Interviewer: The target is a response regulatory domain-containing protein from unclassified Elusimicrobiota: MPAPVYILIVDDDPMILDLMTATLESAGYRVTTATDAWQEVVQAQGLKIGLVISDIQMPGVGTGVDAVKHLRSLPTISPLLPVIFMTGLSLERAREMIPKDPKIRLIGKPLNFEELRVAIRELTGIDRPL

The starting design is an 80-residue minibinder: MRRRRGRREELEELERIVDRVLERILERKIRKAEREGGESREEVERRFYRRFKTREYRRRLLEFIERNPGFLERIFAEDQ

Predicted structure:
Amino acid sequence: MPAPVYILIVDDDPMILDLMTATLESAGYRVTTATDAWQEVVQAQGLKIGLVISDIQMPGVGTGVDAVKHLRSLPTISPLLPVIFMTGLSLERAREMIPKDPKIRLIGKPLNFEELRVAIRELTGIDRPL
Amino acid sequence: MRRRRGRREELEELERIVDRVLERILERKIRKAEREGGESREEVERRFYRRFKTREYRRRLLEFIERNPGFLERIFAEDQ
Repeated sequence: MPAPVYILIVDDDPMILDLMTATLESAGYRVTTATDAWQEVVQAQGLKIGLVISDIQMPGVGTGVDAVKHLRSLPTISPLLPVIFMTGLSLERAREMIPKDPKIRLIGKPLNFEELRVAIRELTGIDRPL
Repeated sequence: MRRRRGRREELEELERIVDRVLERILERKIRKAEREGGESREEVERRFYRRFKTREYRRRLLEFIERNPGFLERIFAEDQ
């Protein structure tokens, strides 16, 4: 049987992790979480990851952009792995931080799950109500 | 009808909604921990309540619910 494909959510805020996990799992997605770039790498090595949803800024380890660049360089991970960045910064400033990449989307905080649904559909073709 | 409701009654209703959402989130976390091993129900509950009984967390949850009007229906739906 093929291994299930997971959404990896990366954020150091436990409320964000809890709310996103509950919402995405109730919509039928499989979800795993990480609180920093080290845990992100560990979780990605143990599971088949099809989408990353990550905060741009996490304390102590540089940016979420750096973490995604590292993750996409791993031999078991597609360099085209879809990514949604979340940010509490203005979207203008956040866009300056991320690469121009057709497999990357950006959404703002506080989260709007309709925007999340649209980003998931654009990146993966999957459209599940959230 | 709303003109006759006191401000206190409206706040109490919002607090009940927040409590129900928190209970549902905790239930999901417990089921996940039991399915995946590691933590017991009591460990998950203890960690959850230590972090999530703060006024700030509850206020943020209410703001999230208001911003995402489908969330309540989604979170209380049974998994398929």

How does it sit?

Designer: Its third helix lies against the target's nonpolar Met15, Leu19 and Phe113. Nearby, binder Arg60, Lys29 and Lys32 form salt bridges with target Asp13, Asp18 and Glu25, respectively. All structures and changes in binding here are computed, not measured.

Interviewer: The first step mutates the binder's Phe64 to Trp and Arg74 to Lys. Phe64 touches target Leu19 and Phe113; Arg74 meets target Ser26, Pro129 and Leu130.

Designer: This ranks lower, so the start remains our reference, the best design so far. Trp64 adds target Met20 and Leu111, while Lys74 loses target Ser26. The larger ring may fit poorly despite touching more.

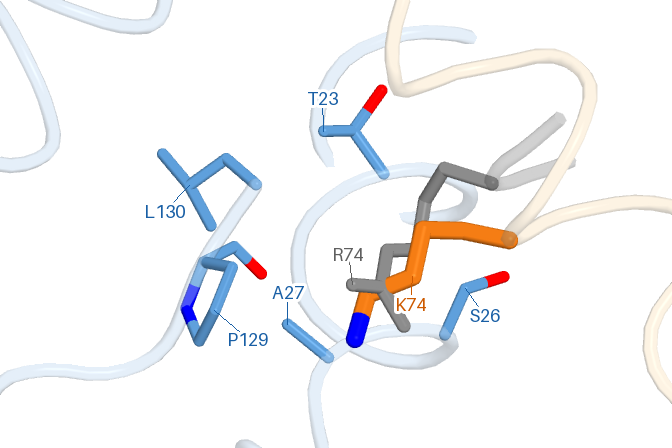
Arg74 to Lys near target Ser26, Pro129 and Leu130, with the old side chain gray, the new orange and target residues blue. Each close-up shows one of several predicted models, with close polar atoms joined by dashes; the text counts only contacts that most of the models share.

Interviewer: What about Asp19 to Ser and Phe64 to Gln? Unlike Phe64, binder Asp19 has no lasting contact.

Designer: Predicted affinity is higher, and this becomes the reference. Gln64 touches target Met15, Leu19 and Pro110 and hydrogen-bonds to the target's Leu111 backbone, which a phenyl ring cannot do. That may help, though Ser19, still out of contact, could contribute indirectly.

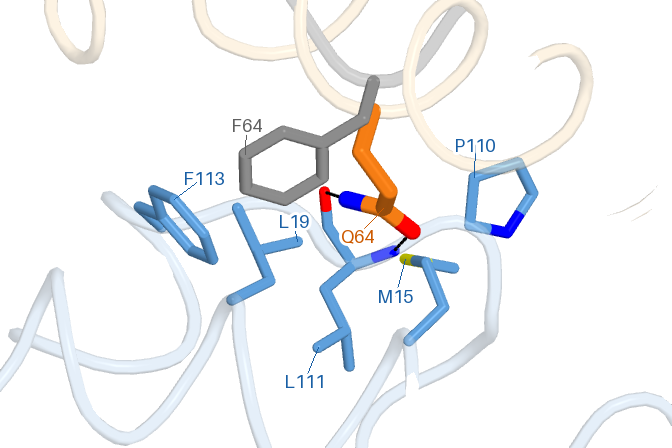
Phe64 to Gln among target Met15, Leu19, Pro110, Leu111 and Phe113.

Interviewer: And Phe71 to Ile with Arg74 to His? Phe71 rests on target Leu19 and Phe113, Arg74 on target Leu130.

Designer: The pair ranks worse. Both replacements keep those partners, but binder Lys32 loses its bridge to target Glu25. Isoleucine may also cover the nonpolar patch less well.

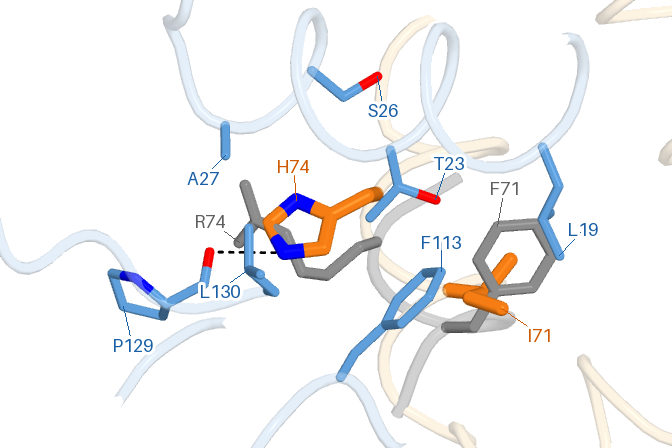
Phe71 to Ile and Arg74 to His near target Leu19, Phe113 and Leu130.

Interviewer: Suppose Arg74 to His comes with Arg67 to Lys, where the arginine lies against target Pro110 and Asn112.

Designer: That is expected to reduce affinity sharply. Lys67 only grazes target Pro110, while His74 hydrogen-bonds to the target's Leu130 backbone. Arg67's packing may matter in this reference.

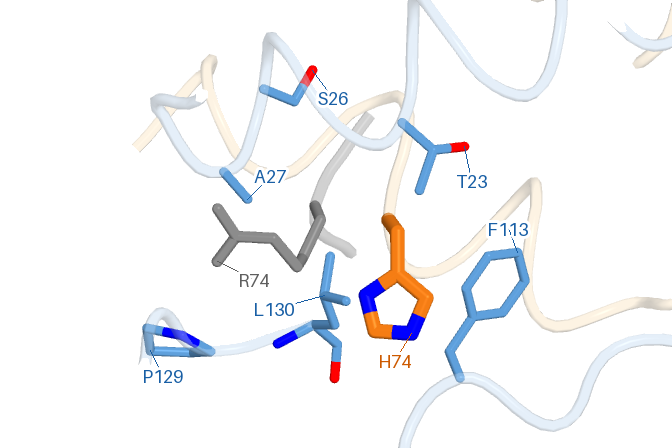
Arg74 to His near target Thr23, Phe113 and Leu130.

Interviewer: And Arg74 to His with Arg51 to Tyr? Arg51 touches target Pro14.

Designer: It ranks lower. His74 hydrogen-bonds to the target backbone at Thr23 and Ala27, but Tyr51 finds no stable partner, a loss that may outweigh those bonds.

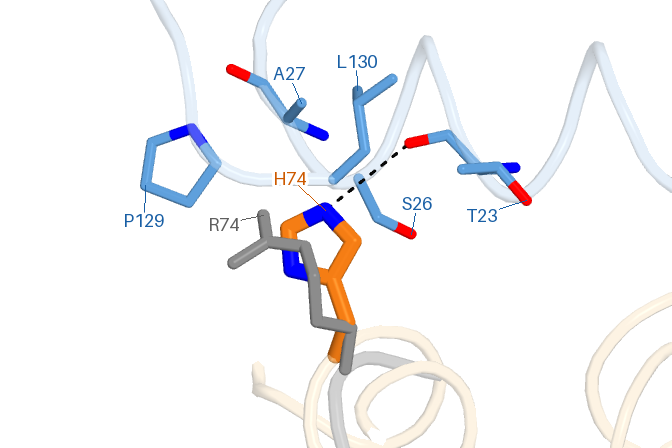
Arg74 to His near target Thr23, Ser26, Ala27 and Leu130.

Interviewer: What about Arg74 to His with Gly70 to Gln? The glycine makes no regular contact.

Designer: This ranks higher, and both mutations join the reference. Both side chains lie against target Phe113, His74 hydrogen-bonds to target Thr23, and binder Arg35 gains a bridge to target Glu25. Binder Gln64 loses its backbone bond, so the benefit may come from the whole interface resettling.

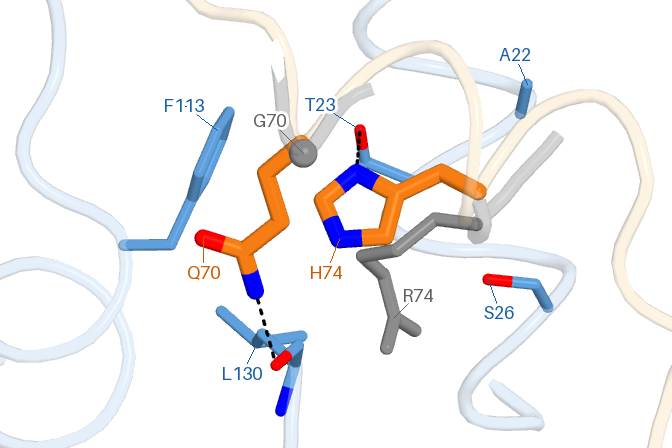
Gly70 to Gln and Arg74 to His near target Thr23 and Phe113, with the old binder overlaid on the new pose.

Interviewer: Next come Arg51 to Tyr and Glu56 to Lys. Arg51 now touches target Pro14 and bridges to target Asp18; Glu56 has no consistent partner.

Designer: Predicted affinity is much lower. Tyr51 just brushes target Pro14, and Lys56 stays unengaged. Losing the positive charge beside target Asp18 is a plausible cost.

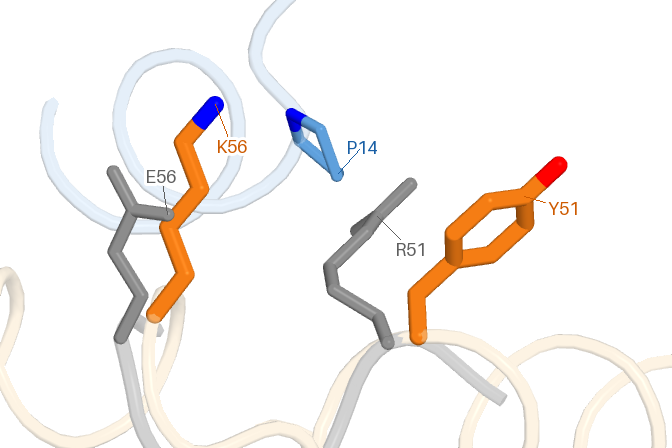
Arg51 to Tyr and Glu56 to Lys with target Pro14, the old binder overlaid on the new pose.

Interviewer: And Arg51 to Tyr with Arg60 to Lys? Arg60 bridges to target Asp13 and touches target Met15.

Designer: That ranks far worse. Lys60 preserves both interactions, whereas Tyr51 keeps target Pro14 without the salt bridge. This suggests position 51, without isolating it.

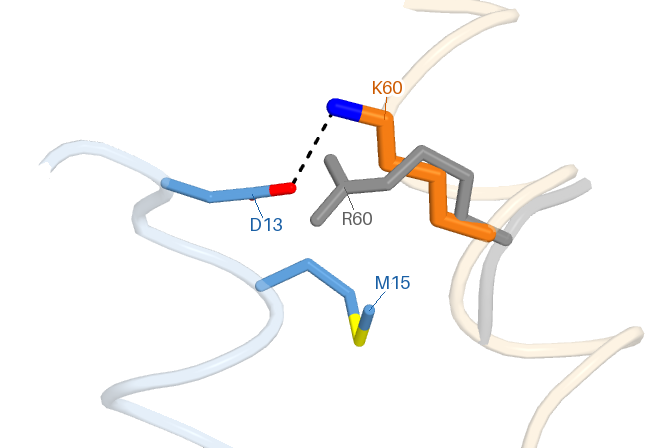
Arg60 to Lys beside target Asp13 and Met15, with the old binder overlaid on the new pose.

Interviewer: How about Gln70 to Met and Glu78 to Gln? Gln70 rests on target Phe113; Glu78 skims target Ser26.

Designer: Together they are predicted to be very harmful. Met70 leaves target Phe113, Gln78 holds no contact, and binder His74 loses its bond to target Thr23. The fourth helix may be seated less well.

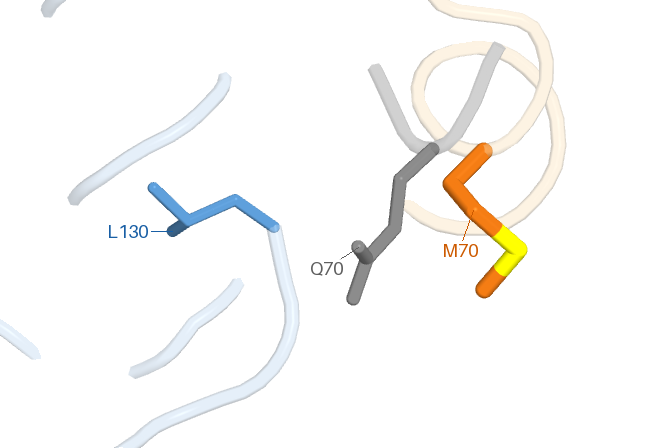
Gln70 to Met near target Leu130, with the old binder overlaid on the new pose.

Interviewer: What if Arg51 to Tyr accompanies Gln70 to His, changing partners of target Asp18 and Phe113?

Designer: The design ranks much lower. Tyr51 retains only target Pro14, and His70 merely grazes target Leu130. Both ends of the interface probably suffer.

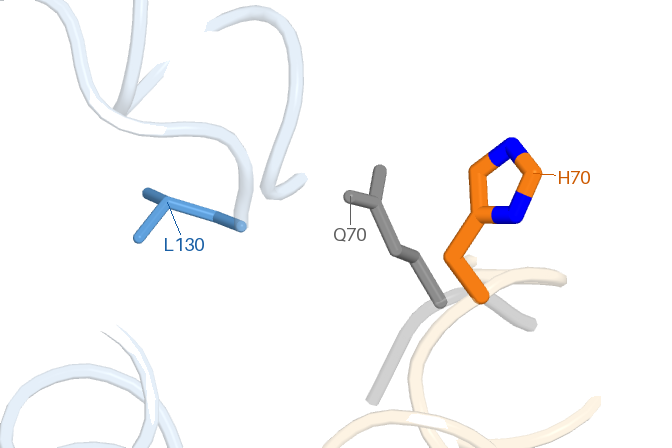
Gln70 to His near target Leu130, with the old binder overlaid on the new pose.

Interviewer: Take Lys29 to Phe and Arg51 to Ala. Both old residues bridge to target Asp18.

Designer: Predicted affinity is far lower, and there is no reliable pose to read contacts from. Removing two positive partners of one acidic group may explain it.

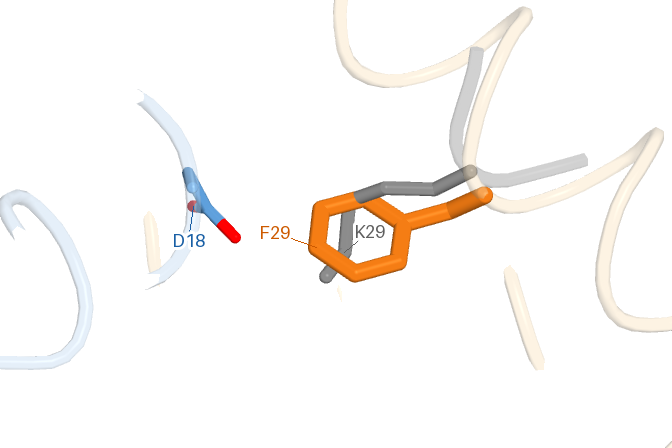
Lys29 to Phe beside target Asp18, with the variant overlaid on the earlier pose.

Interviewer: And Tyr57 to Asp with Phe71 to Leu? Tyr57 touches target Met15 and hydrogen-bonds to target Asp18; Phe71 covers target Leu19 and Phe113.

Designer: This step ranks far worse, and the binder's placement is uncertain. Aspartate might repel target Asp18, and both mutations remove aromatic surface.

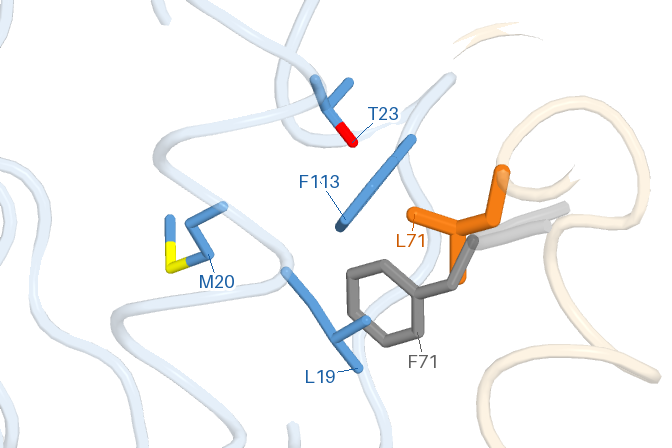
Phe71 to Leu among target Leu19, Met20, Thr23 and Phe113.

Interviewer: What about Phe71 to Arg with Lys32 to Arg? Lys32 holds the target's Glu25 and Val31 backbone.

Designer: They are expected to reduce affinity greatly. No trustworthy pose emerges, but a charge in Phe71's nonpolar site seems the likelier problem.

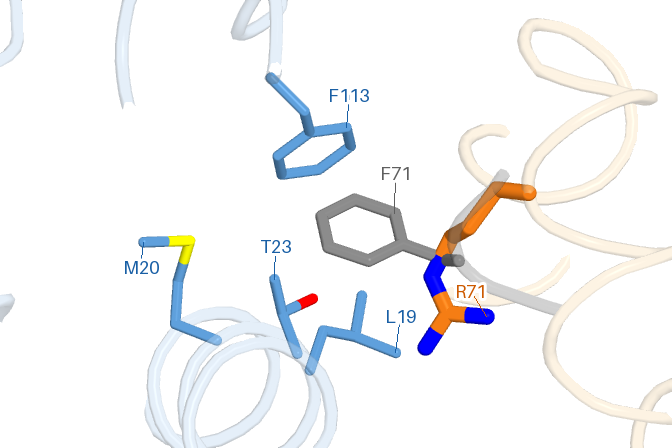
Phe71 to Arg near target Leu19 and Phe113, with the variant overlaid on the earlier pose.

Interviewer: Suppose Tyr57 to Asp comes with Asp79 to Ile. Asp79 sits against target Glu25, another negative charge.

Designer: It ranks far lower, with the arrangement unresolved. Any relief of repulsion may be outweighed by replacing binder Tyr57 with an acid.

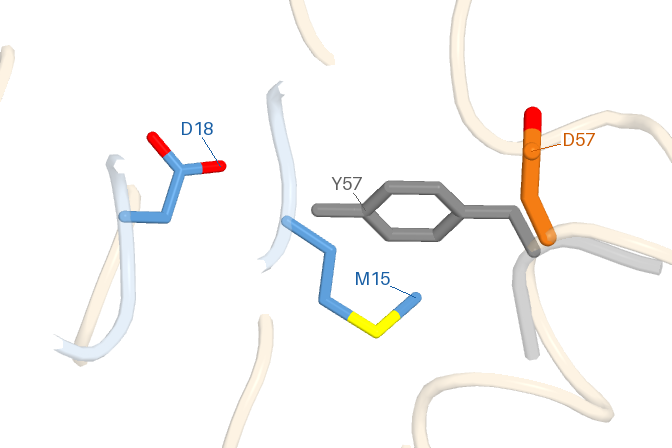
Tyr57 to Asp near target Met15 and Asp18, with the variant overlaid on the earlier pose.

Interviewer: And Gln70 to Phe with Asp79 to Thr, at the contacts with target Phe113 and Glu25?

Designer: Predicted affinity is much lower. Without a dependable pose, contacts cannot say why, though every variant replacing binder Gln70 has fared poorly.

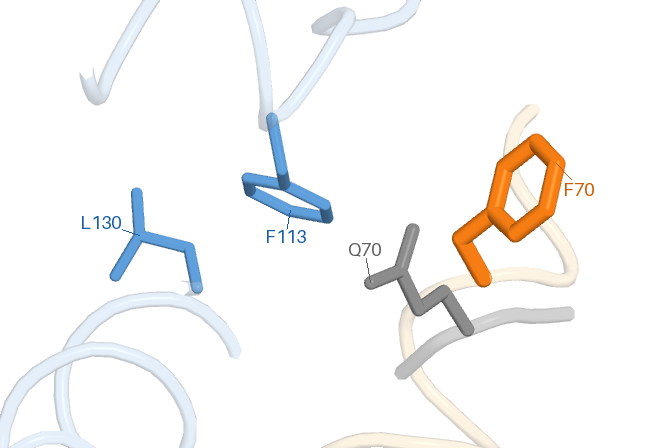
Gln70 to Phe near target Phe113 and Leu130.

Interviewer: Next are Phe52 to Ser and Arg67 to Lys. Phe52 has no persistent contact, and Arg67 now only brushes target Pro110.

Designer: The pair is predicted to be helpful and enters the reference. Neither new residue holds onto the target, so contacts don't explain the gain. Arg67 may simply have less to lose than it did earlier.

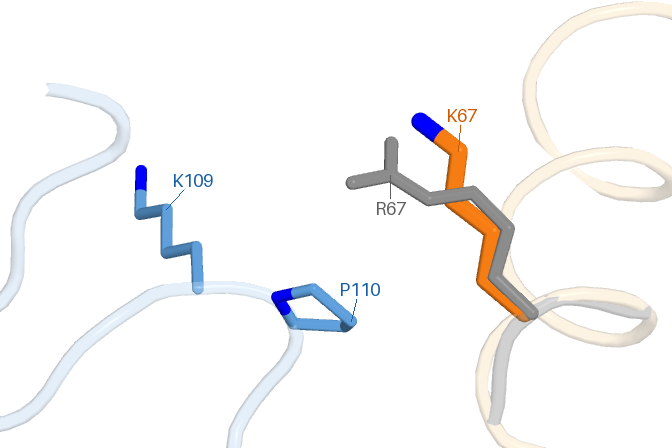
Arg67 to Lys near target Lys109 and Pro110.

Interviewer: What about Leu26 to Ala with Arg51 to Tyr? Leu26 has no regular target partner; Arg51 still meets target Pro14 and Asp18.

Designer: That ranks worse. Tyr51 keeps target Pro14 and hydrogen-bonds to target Asp18, perhaps a poor substitute for a salt bridge. Ala26 remains unengaged but could alter the binder's own packing.

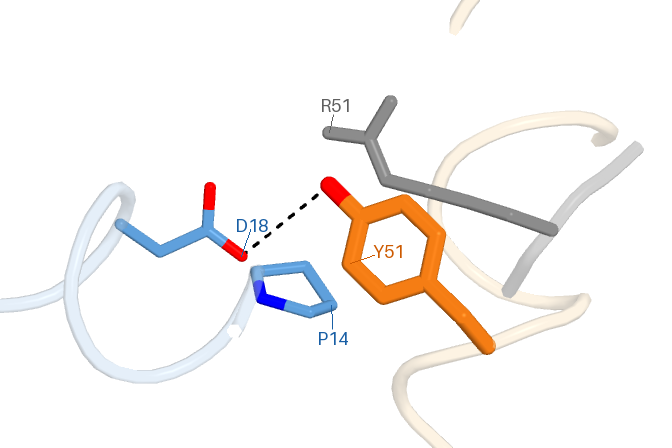
Arg51 to Tyr beside target Pro14 and Asp18.

Interviewer: And Lys29 to Glu with Phe71 to His? Lys29 bridges to target Asp18; Phe71 still covers target Leu19 and Phe113.

Designer: They are expected to reduce affinity. His71 keeps both partners and adds a hydrogen bond to target Thr23, but Glu29 puts negative charge beside target Asp18, probably turning attraction into repulsion.

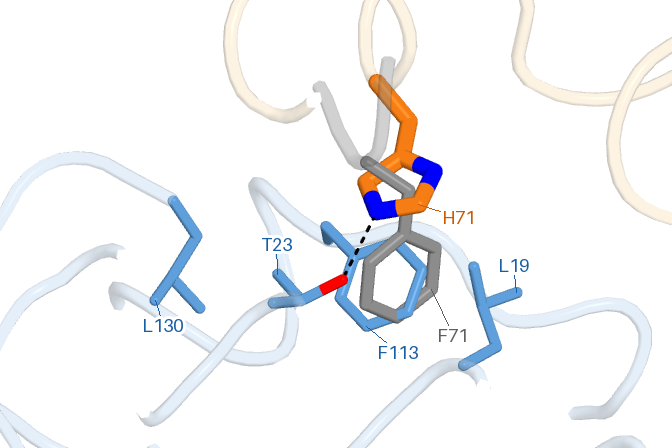
Phe71 to His near target Leu19, Thr23 and Phe113, with the old binder overlaid on the new pose.

Interviewer: Which design ranks best overall?

Designer: The one carrying Asp19 to Ser, Phe52 to Ser, Phe64 to Gln, Arg67 to Lys, Gly70 to Gln and Arg74 to His. It ranks far better than the start, with a confidently predicted interface: MRRRRGRREELEELERIVSRVLERILERKIRKAEREGGESREEVERRFYRRSKTREYRRRLLEQIEKNPQFLEHIFAEDQ

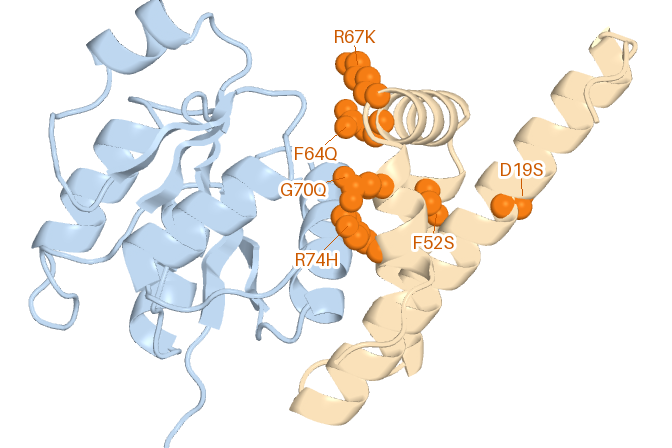
The final complex, with the target pale blue, the binder pale orange and side chains differing from the start as orange spheres.

Interviewer: So what does this target want from a binder?

Designer: The predictions favor a covered nonpolar patch bordered by complementary charges. Binder Tyr57, Leu61, Phe71 and Ile75 supply aromatic and aliphatic surface for target Met15, Leu19 and Phe113. Positive side chains meet the target's acids: binder Arg60 for Asp13, Lys29 and Arg51 for Asp18, and Arg28, Lys32 and Arg35 for Glu25. Around the patch, the favored binder residues are polar ones that can also pack: Gln64, Gln70 and His74, the last hydrogen-bonding to target Thr23.

Because mutations come in pairs, individual preferences remain inferences. Still, the predictions argue against placing acids near target Asp18, removing the charge of binder Lys29 or Arg51, or replacing binder Gln70 or Phe71, even when the substitute offers a new contact.